Client: The target is the 8-oxo-dGTP pyrophosphatase MutT (NUDIX family) from Acidocella aromatica.

Target sequence: MAVPLTEAELRRRLPPGFGHARLSAPRHKPAAVLVALEPERGVWLTRRAAAMPSHAGQVSFPGGKIEPQDDSPEAAALREAQEEIGLDPGCVEILGRMDDHVTLTGFHIAPVIGLVPKNVQLRAEPGEVEEIFCLSFEVLLDPALPRRRRAVMSGRELAFYIWPHRDHVIWGATGEMLRRLALRLRGEE

Starting minibinder: NEKYSEEFRKKKERKMIIEELKEIVKAIIEVLNNPDYSEEEKIERSQLLIEYYKAVLEILKQLQ

Predicted complex (target, then binder):
Amino acid sequence: MAVPLTEAELRRRLPPGFGHARLSAPRHKPAAVLVALEPERGVWLTRRAAAMPSHAGQVSFPGGKIEPQDDSPEAAALREAQEEIGLDPGCVEILGRMDDHVTLTGFHIAPVIGLVPKNVQLRAEPGEVEEIFCLSFEVLLDPALPRRRRAVMSGRELAFYIWPHRDHVIWGATGEMLRRLALRLRGEE
Amino acid sequence: NEKYSEEFRKKKERKMIIEELKEIVKAIIEVLNNPDYSEEEKIERSQLLIEYYKAVLEILKQLQ
């Protein structure tokens, strides 16, 4: 069954002022990603080309480093999405941001939530993106997902969240950001 | 076969966890080479990343 997260339903679950913590991480590389939601479908993700010098083959949101010319994290997310998947910035409505995500490996990520049109036309940038795909709201709303792997770090639980996608797995920072999105869409955060 | 399908899935998870271990090593090197960090910051950040490496390695062991 297709999950009926209409545009109206997405706006209800992601209301104005759903605001999140902004973190200070001055020694981390600032980055922004676009959490691109297509009503009645899901969230758009990319798989990094196998020839890339790092993170080859990894699944991520469209996004990248915030550059000096970017007026905001939102502007950076839109610029990167246009470059990587051909998404027209003029077609995206920014709803807000999820909590900043700071990785232990040196990134400070601003996740920007945007609505994209139904049946949006996208094109993978050759050489950077091997695949574009939409992770369905059915998966995001499945209470059995994501899978969790746990260890202890410095007396605290460290958890990785893993989402399935065909013959790939989604994990790491992307997996955690998808978990937080899923919790909000399910009404659990 | 369900047993082989589950083992294939674990193999993909182990592969991705190994890539994270590699990224942690790269991060340690990057910290040590960063001229903006004081020597104390290099030590502190490296110790944190080593603890992270150990935790990720433990997750990999769980998938054996």

Consultant: All structures and binding outcomes here are computed predictions, not measurements.

Client: What happens with binder arginine 9 to alanine, glutamate 30 to methionine and alanine 55 to methionine?

Consultant: The variant ranks lower than the start, which remains the parent sequence. In helix 2, Met55 reaches target Met153 and Arg156 through Leu158, but binder Leu48 and Tyr52 lose Met153. Helix 1 gives up both Arg9's like-charge pairing with target Arg147 and Glu30's salt bridge to target Lys29. No single replacement can be blamed.

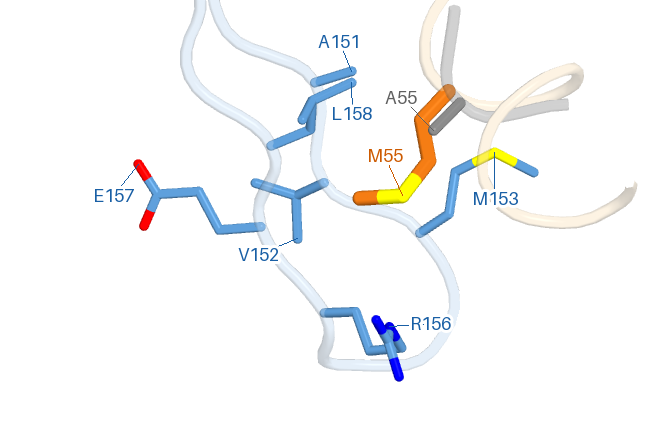
Alanine 55 to methionine near target Met153 and Leu158, with the old side chain gray, the new orange and target residues blue. Dashes in these pictures mark polar contacts in a single prediction; the text counts only contacts that most of the models share.

Client: And glutamate 51 to tyrosine, in helix 2?

Consultant: The predicted effect is negative. Glu51 rests against target Met153; tyrosine adds target Leu158 and hydrogen bonds to the Met153 and Arg156 backbones. Binder Leu48 and Tyr52 again lose Met153, suggesting that bulk here displaces useful packing.

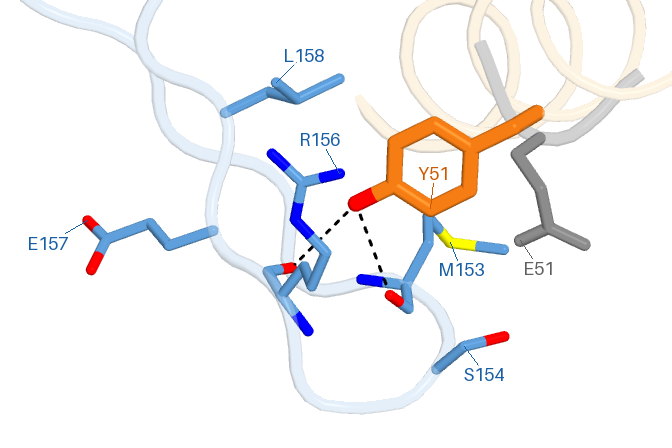
Glutamate 51 to tyrosine beside target Met153, Arg156 and Leu158.

Client: What about methionine 16 to leucine, in helix 1?

Consultant: It ranks about level, so methionine stays. The side chain trades target Trp171 for Val169, apparently an even exchange of hydrophobic partners.

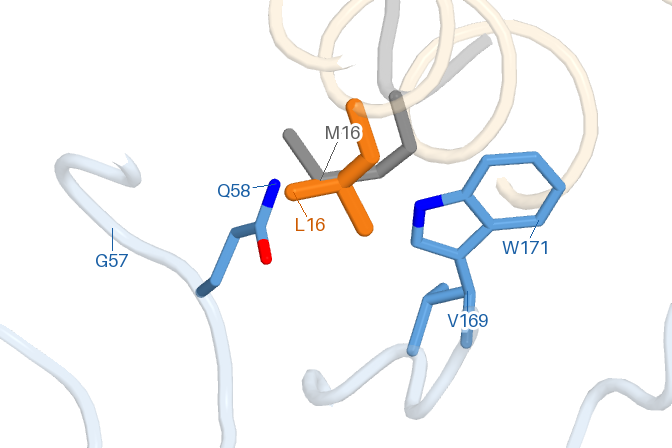
Methionine 16 to leucine near target Val169 and Trp171.

Client: Glutamate 13 to isoleucine, with tyrosine 52 to methionine?

Consultant: That is far inferior by the score. In the parent sequence, Glu13 forms salt bridges with target Arg147 and Arg149, while Tyr52 lies among target Leu104, Met153, Leu158 and Phe160. The variant cannot be placed reliably, so its contacts are unknown.

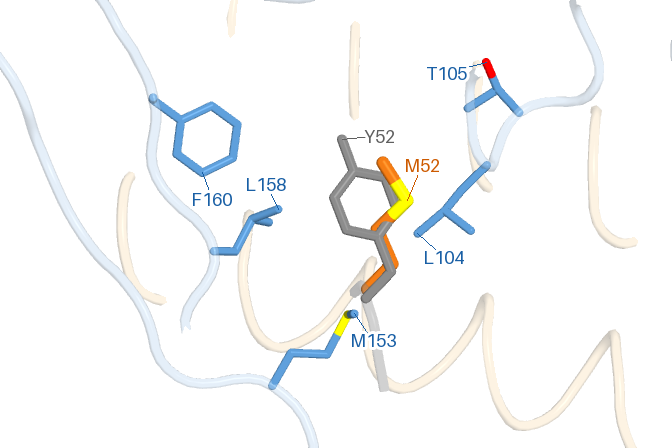
Tyrosine 52 to methionine, with target Leu104, Met153, Leu158 and Phe160.

Client: How do arginine 45 to tyrosine and serine 46 to valine fare in helix 2?

Consultant: This variant ranks higher and becomes the parent sequence. Arg45 only grazes the target, whereas Tyr45 hydrogen-bonds to the backbone of target Leu104, a residue that binder Leu49 now also meets. Position 46 makes no lasting contact either way, so tyrosine seems the likelier contributor, though it is not isolated.

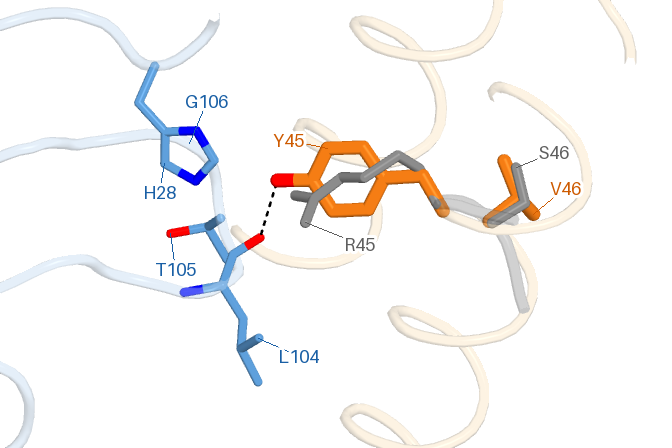
Arginine 45 to tyrosine and serine 46 to valine, with target His28 and Leu104.

Client: Aspartate 36 to tyrosine, tyrosine 52 to leucine and alanine 55 to serine?

Consultant: The predicted effect is strongly negative, and no dependable binding arrangement emerges. Loop residue Asp36 and helical Ala55 hardly engage the target in the parent sequence, so losing the well-surrounded Tyr52 ring is a plausible cause.

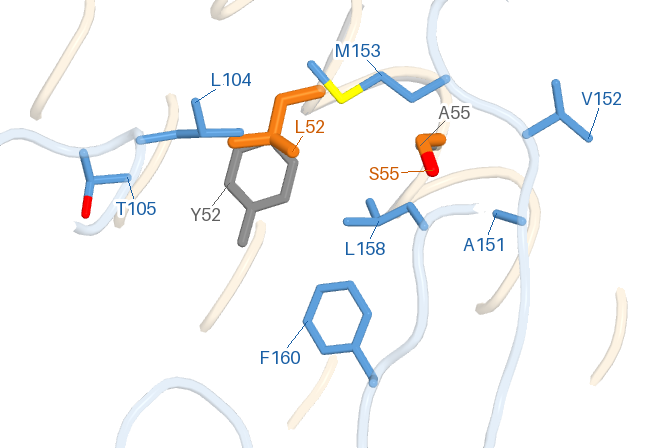
Tyrosine 52 to leucine and alanine 55 to serine, overlaid on the parent's pose near target Met153 and Phe160.

Client: What does arginine 9 to tyrosine do in helix 1?

Consultant: It is superior by the score and is carried forward. Arg9 sits near target Arg147, where the positive charges probably repel. The neutral ring instead lies against target Pro164 and Arg166, hydrogen-bonding to the latter's backbone. Binder Tyr4 also gains contact with target Arg166 and Asp167.

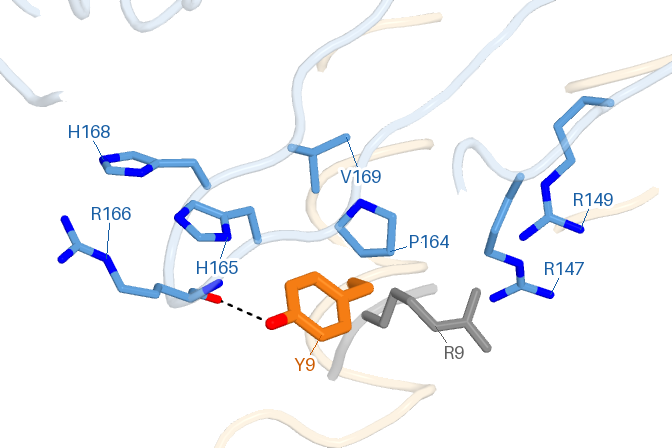
Arginine 9 to tyrosine near target Arg147, Pro164 and Arg166.

Client: Glutamate 19 to glutamine plus glutamate 58 to glutamine, one in each helix?

Consultant: The predicted effect is neutral, and neither is kept. Position 19 stays peripheral. Gln58 retains target Ala151 and adds a hydrogen bond to the target's Val152 backbone, without evident benefit.

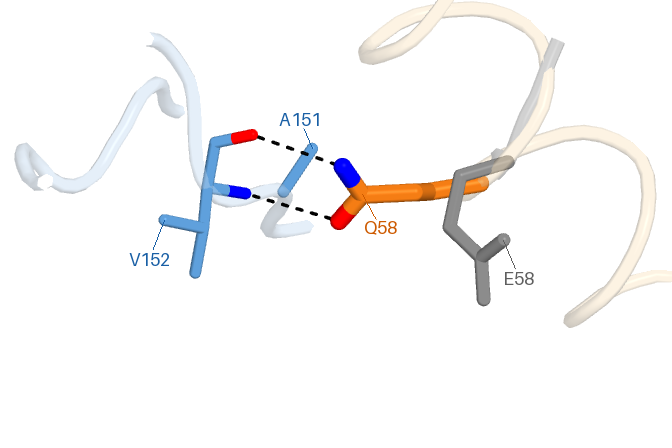
Glutamate 58 to glutamine beside target Ala151 and Val152.

Client: And tyrosine 9 to arginine, glutamate 19 to serine and glutamate 23 to aspartate, all in helix 1?

Consultant: Together they rank lower. Ser19 and Asp23 add hydrogen bonds across target His55, Ala56 and Gln58, but Arg9 again faces target Arg147, and binder Tyr4 loses its contacts. The reversal at position 9 probably outweighs the new bonds.

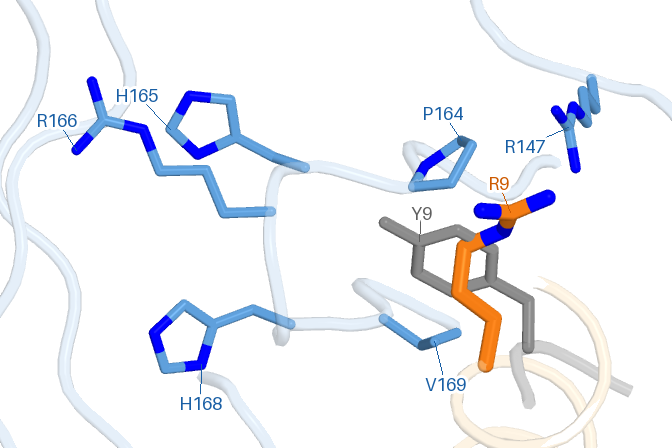
Tyrosine 9 to arginine near target Arg147, Pro164 and Arg166.

Client: How about glutamate 13 to leucine with glutamate 19 to glutamine?

Consultant: The ranking hardly moves, so the parent sequence stands. Leu13 gives up a salt bridge to target Arg149, keeps Ile162, and adds Val169 and Trp171. Gln19 merely skims the target.

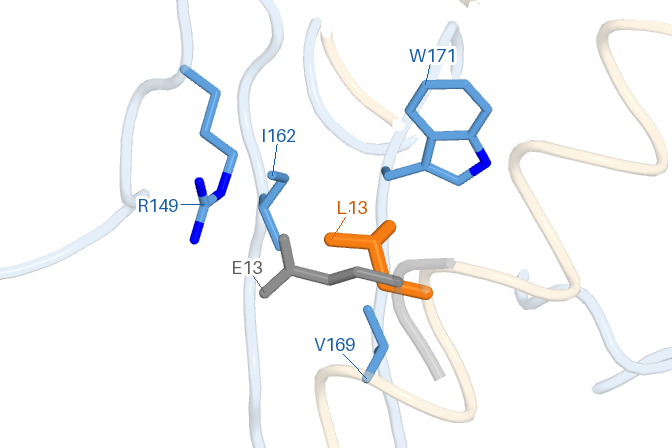
Glutamate 13 to leucine among target Arg149, Ile162, Val169 and Trp171.

Client: Isoleucine 17 to phenylalanine, also in helix 1?

Consultant: It roughly ties with the parent sequence and is dropped. Ile17 only brushes target Trp171, while the ring reaches Phe160, Ile162 and Trp171. The contacts do not explain why this brings no gain.

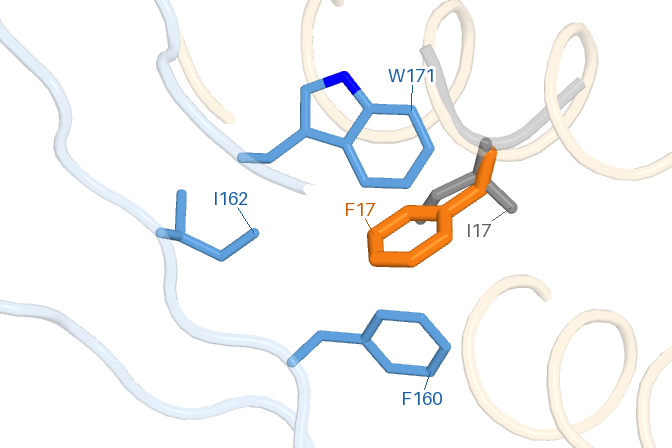
Isoleucine 17 to phenylalanine beside target Phe160, Ile162 and Trp171.

Client: What about glutamate 13 to leucine alone?

Consultant: Its predicted effect is neutral, leaving the parent sequence unchanged. Hydrophobic contact with target Ile162, Val169 and Trp171 seems just to offset the lost salt bridge.

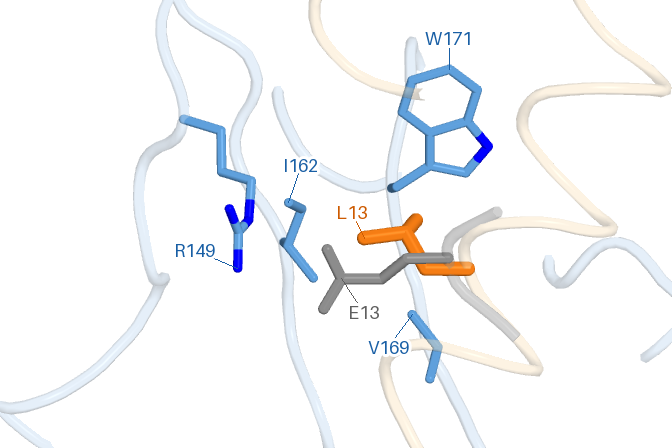
Glutamate 13 to leucine near target Arg149, Val169 and Trp171.

Client: Tyrosine 4 to glutamate, glutamate 20 to threonine and glutamate 23 to alanine?

Consultant: This variant ranks far lower. In the binder's opening loop, Glu4 loses target Arg166 and Asp167. In helix 1, Ala23 loses target His55, and Thr20 hydrogen-bonds to target Trp171 where glutamate lay against it. Any of these changes could contribute.

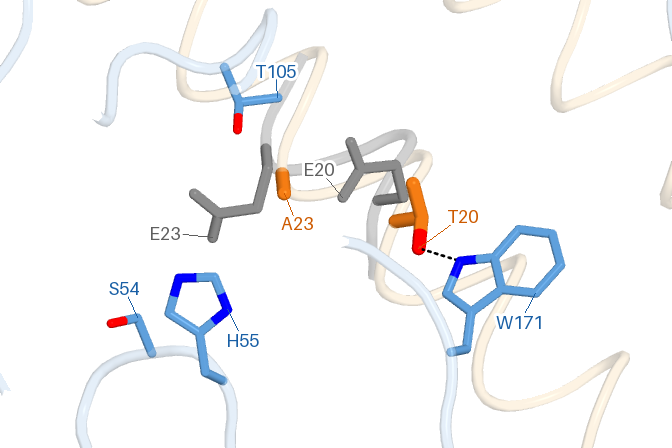
Glutamate 23 to alanine and glutamate 20 to threonine near target His55 and Trp171.

Client: What comes of glutamate 13 to leucine, methionine 16 to phenylalanine and glutamate 58 to glutamine?

Consultant: The predicted effect is positive, and all three enter the parent sequence. Phe16 keeps methionine's partners, target Gln58 and Trp171, and adds Gly57 and Val169. Leu13, a helical turn away, shares Val169 and Trp171, while binder Gln58 bonds to the target's Val152 backbone. The replacements at 13 and 58 look neutral in earlier variants, which points to Phe16, perhaps in cooperation with Leu13.

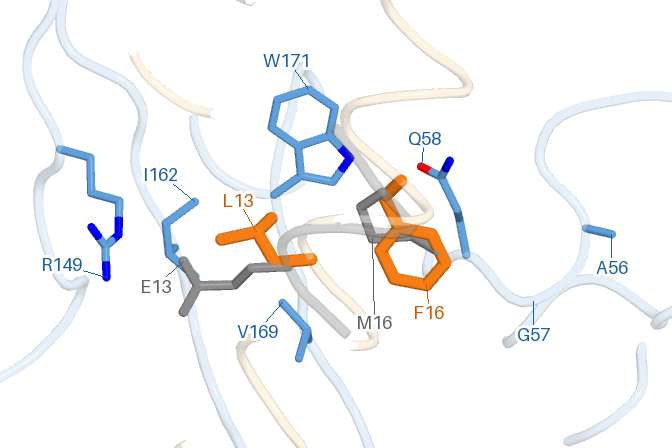
Methionine 16 to phenylalanine and glutamate 13 to leucine beside target Gly57, Val169 and Trp171.

Client: Tyrosine 9 to valine with tyrosine 52 to phenylalanine?

Consultant: The pair is inferior by the score. Phe52 keeps the same target partners, whereas Val9 retains target Val169 but loses Pro164 and the Arg166 backbone bond. The shorter side chain at 9 is the likelier cause.

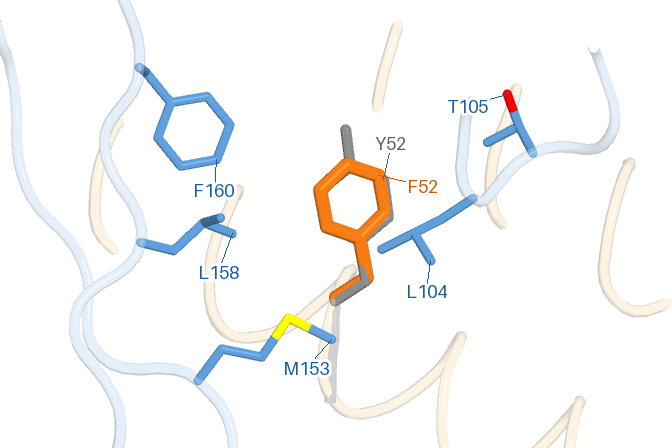
Tyrosine 52 to phenylalanine among target Leu104, Met153, Leu158 and Phe160.

Client: And glutamate 19 to leucine?

Consultant: It ranks about the same and is not adopted. Both side chains only brush target Gln58, so leucine probably has little surface to bury.

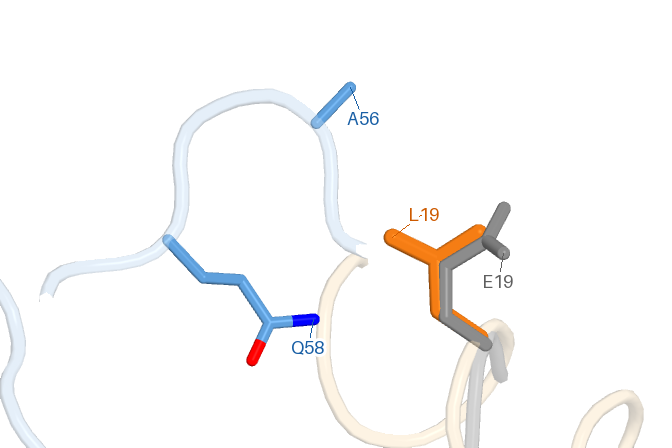
Glutamate 19 to leucine near target Ala56 and Gln58.

Client: How do tyrosine 4 to leucine, phenylalanine 16 to lysine and valine 56 to threonine fare?

Consultant: By the score, they are far inferior. Leu4 loses target Arg166 and Asp167. Lys16 bonds to the target's Gly57 backbone and keeps Trp171 but loses Val169, and Thr56 in helix 2 scarcely reaches target Phe160. Polar groups probably suit these hydrophobic surfaces poorly.

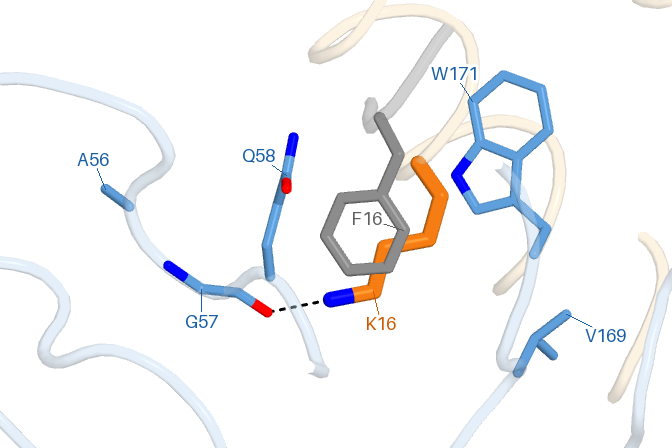
Phenylalanine 16 to lysine near target Gly57, Val169 and Trp171.

Client: Phenylalanine 8 to asparagine, tyrosine 45 to glutamate and leucine 49 to phenylalanine?

Consultant: The predicted effect is strongly negative. Asn8 in helix 1 loses target Asp167, Glu45 loses target His28 and the Leu104 backbone bond, and Phe49, though larger than leucine, only grazes Leu104. Binder Tyr4 and Tyr9 also shift toward target Arg147, so the cause cannot be pinned to one position.

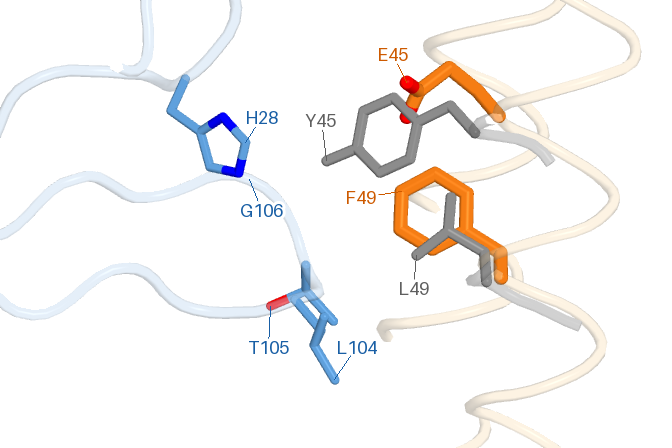
Tyrosine 45 to glutamate and leucine 49 to phenylalanine near target His28 and Leu104.

Client: Which design is best overall?

Consultant: The one carrying Tyr9, Leu13, Phe16, Tyr45, Val46 and Gln58. It ranks far higher than the start, with a confidently predicted interface.

Its sequence: NEKYSEEFYKKKLRKFIIEELKEIVKAIIEVLNNPDYSEEEKIEYVQLLIEYYKAVLQILKQLQ

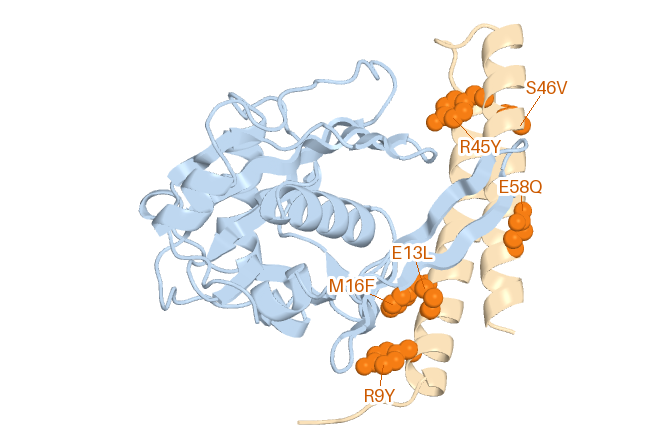
The final complex, with the target pale blue, the binder pale orange and side chains that differ from the start as orange spheres.

Client: What does this target want from a binder?

Consultant: Along helix 1, the predictions favor tyrosine at 9, reaching target Pro164 and the Arg166 backbone, and phenylalanine at 16 together with leucine at 13, covering target Val169 and Trp171. Along helix 2, they favor tyrosine at 45, bonded to the target's Leu104 backbone, and apparently an aromatic ring at 52 against the hydrophobic patch around target Met153 and Phe160.

They disfavor arginine at 9 near target Arg147, and tyrosine at 51, which seems to crowd its neighbors. On the less direct evidence of combined replacements, they also favor keeping binder Tyr4, Phe8, Glu23 and Leu49, and avoiding polar side chains at 16 and 56. Position 19 appears tolerant, and extra contacts alone do not ensure stronger predicted binding.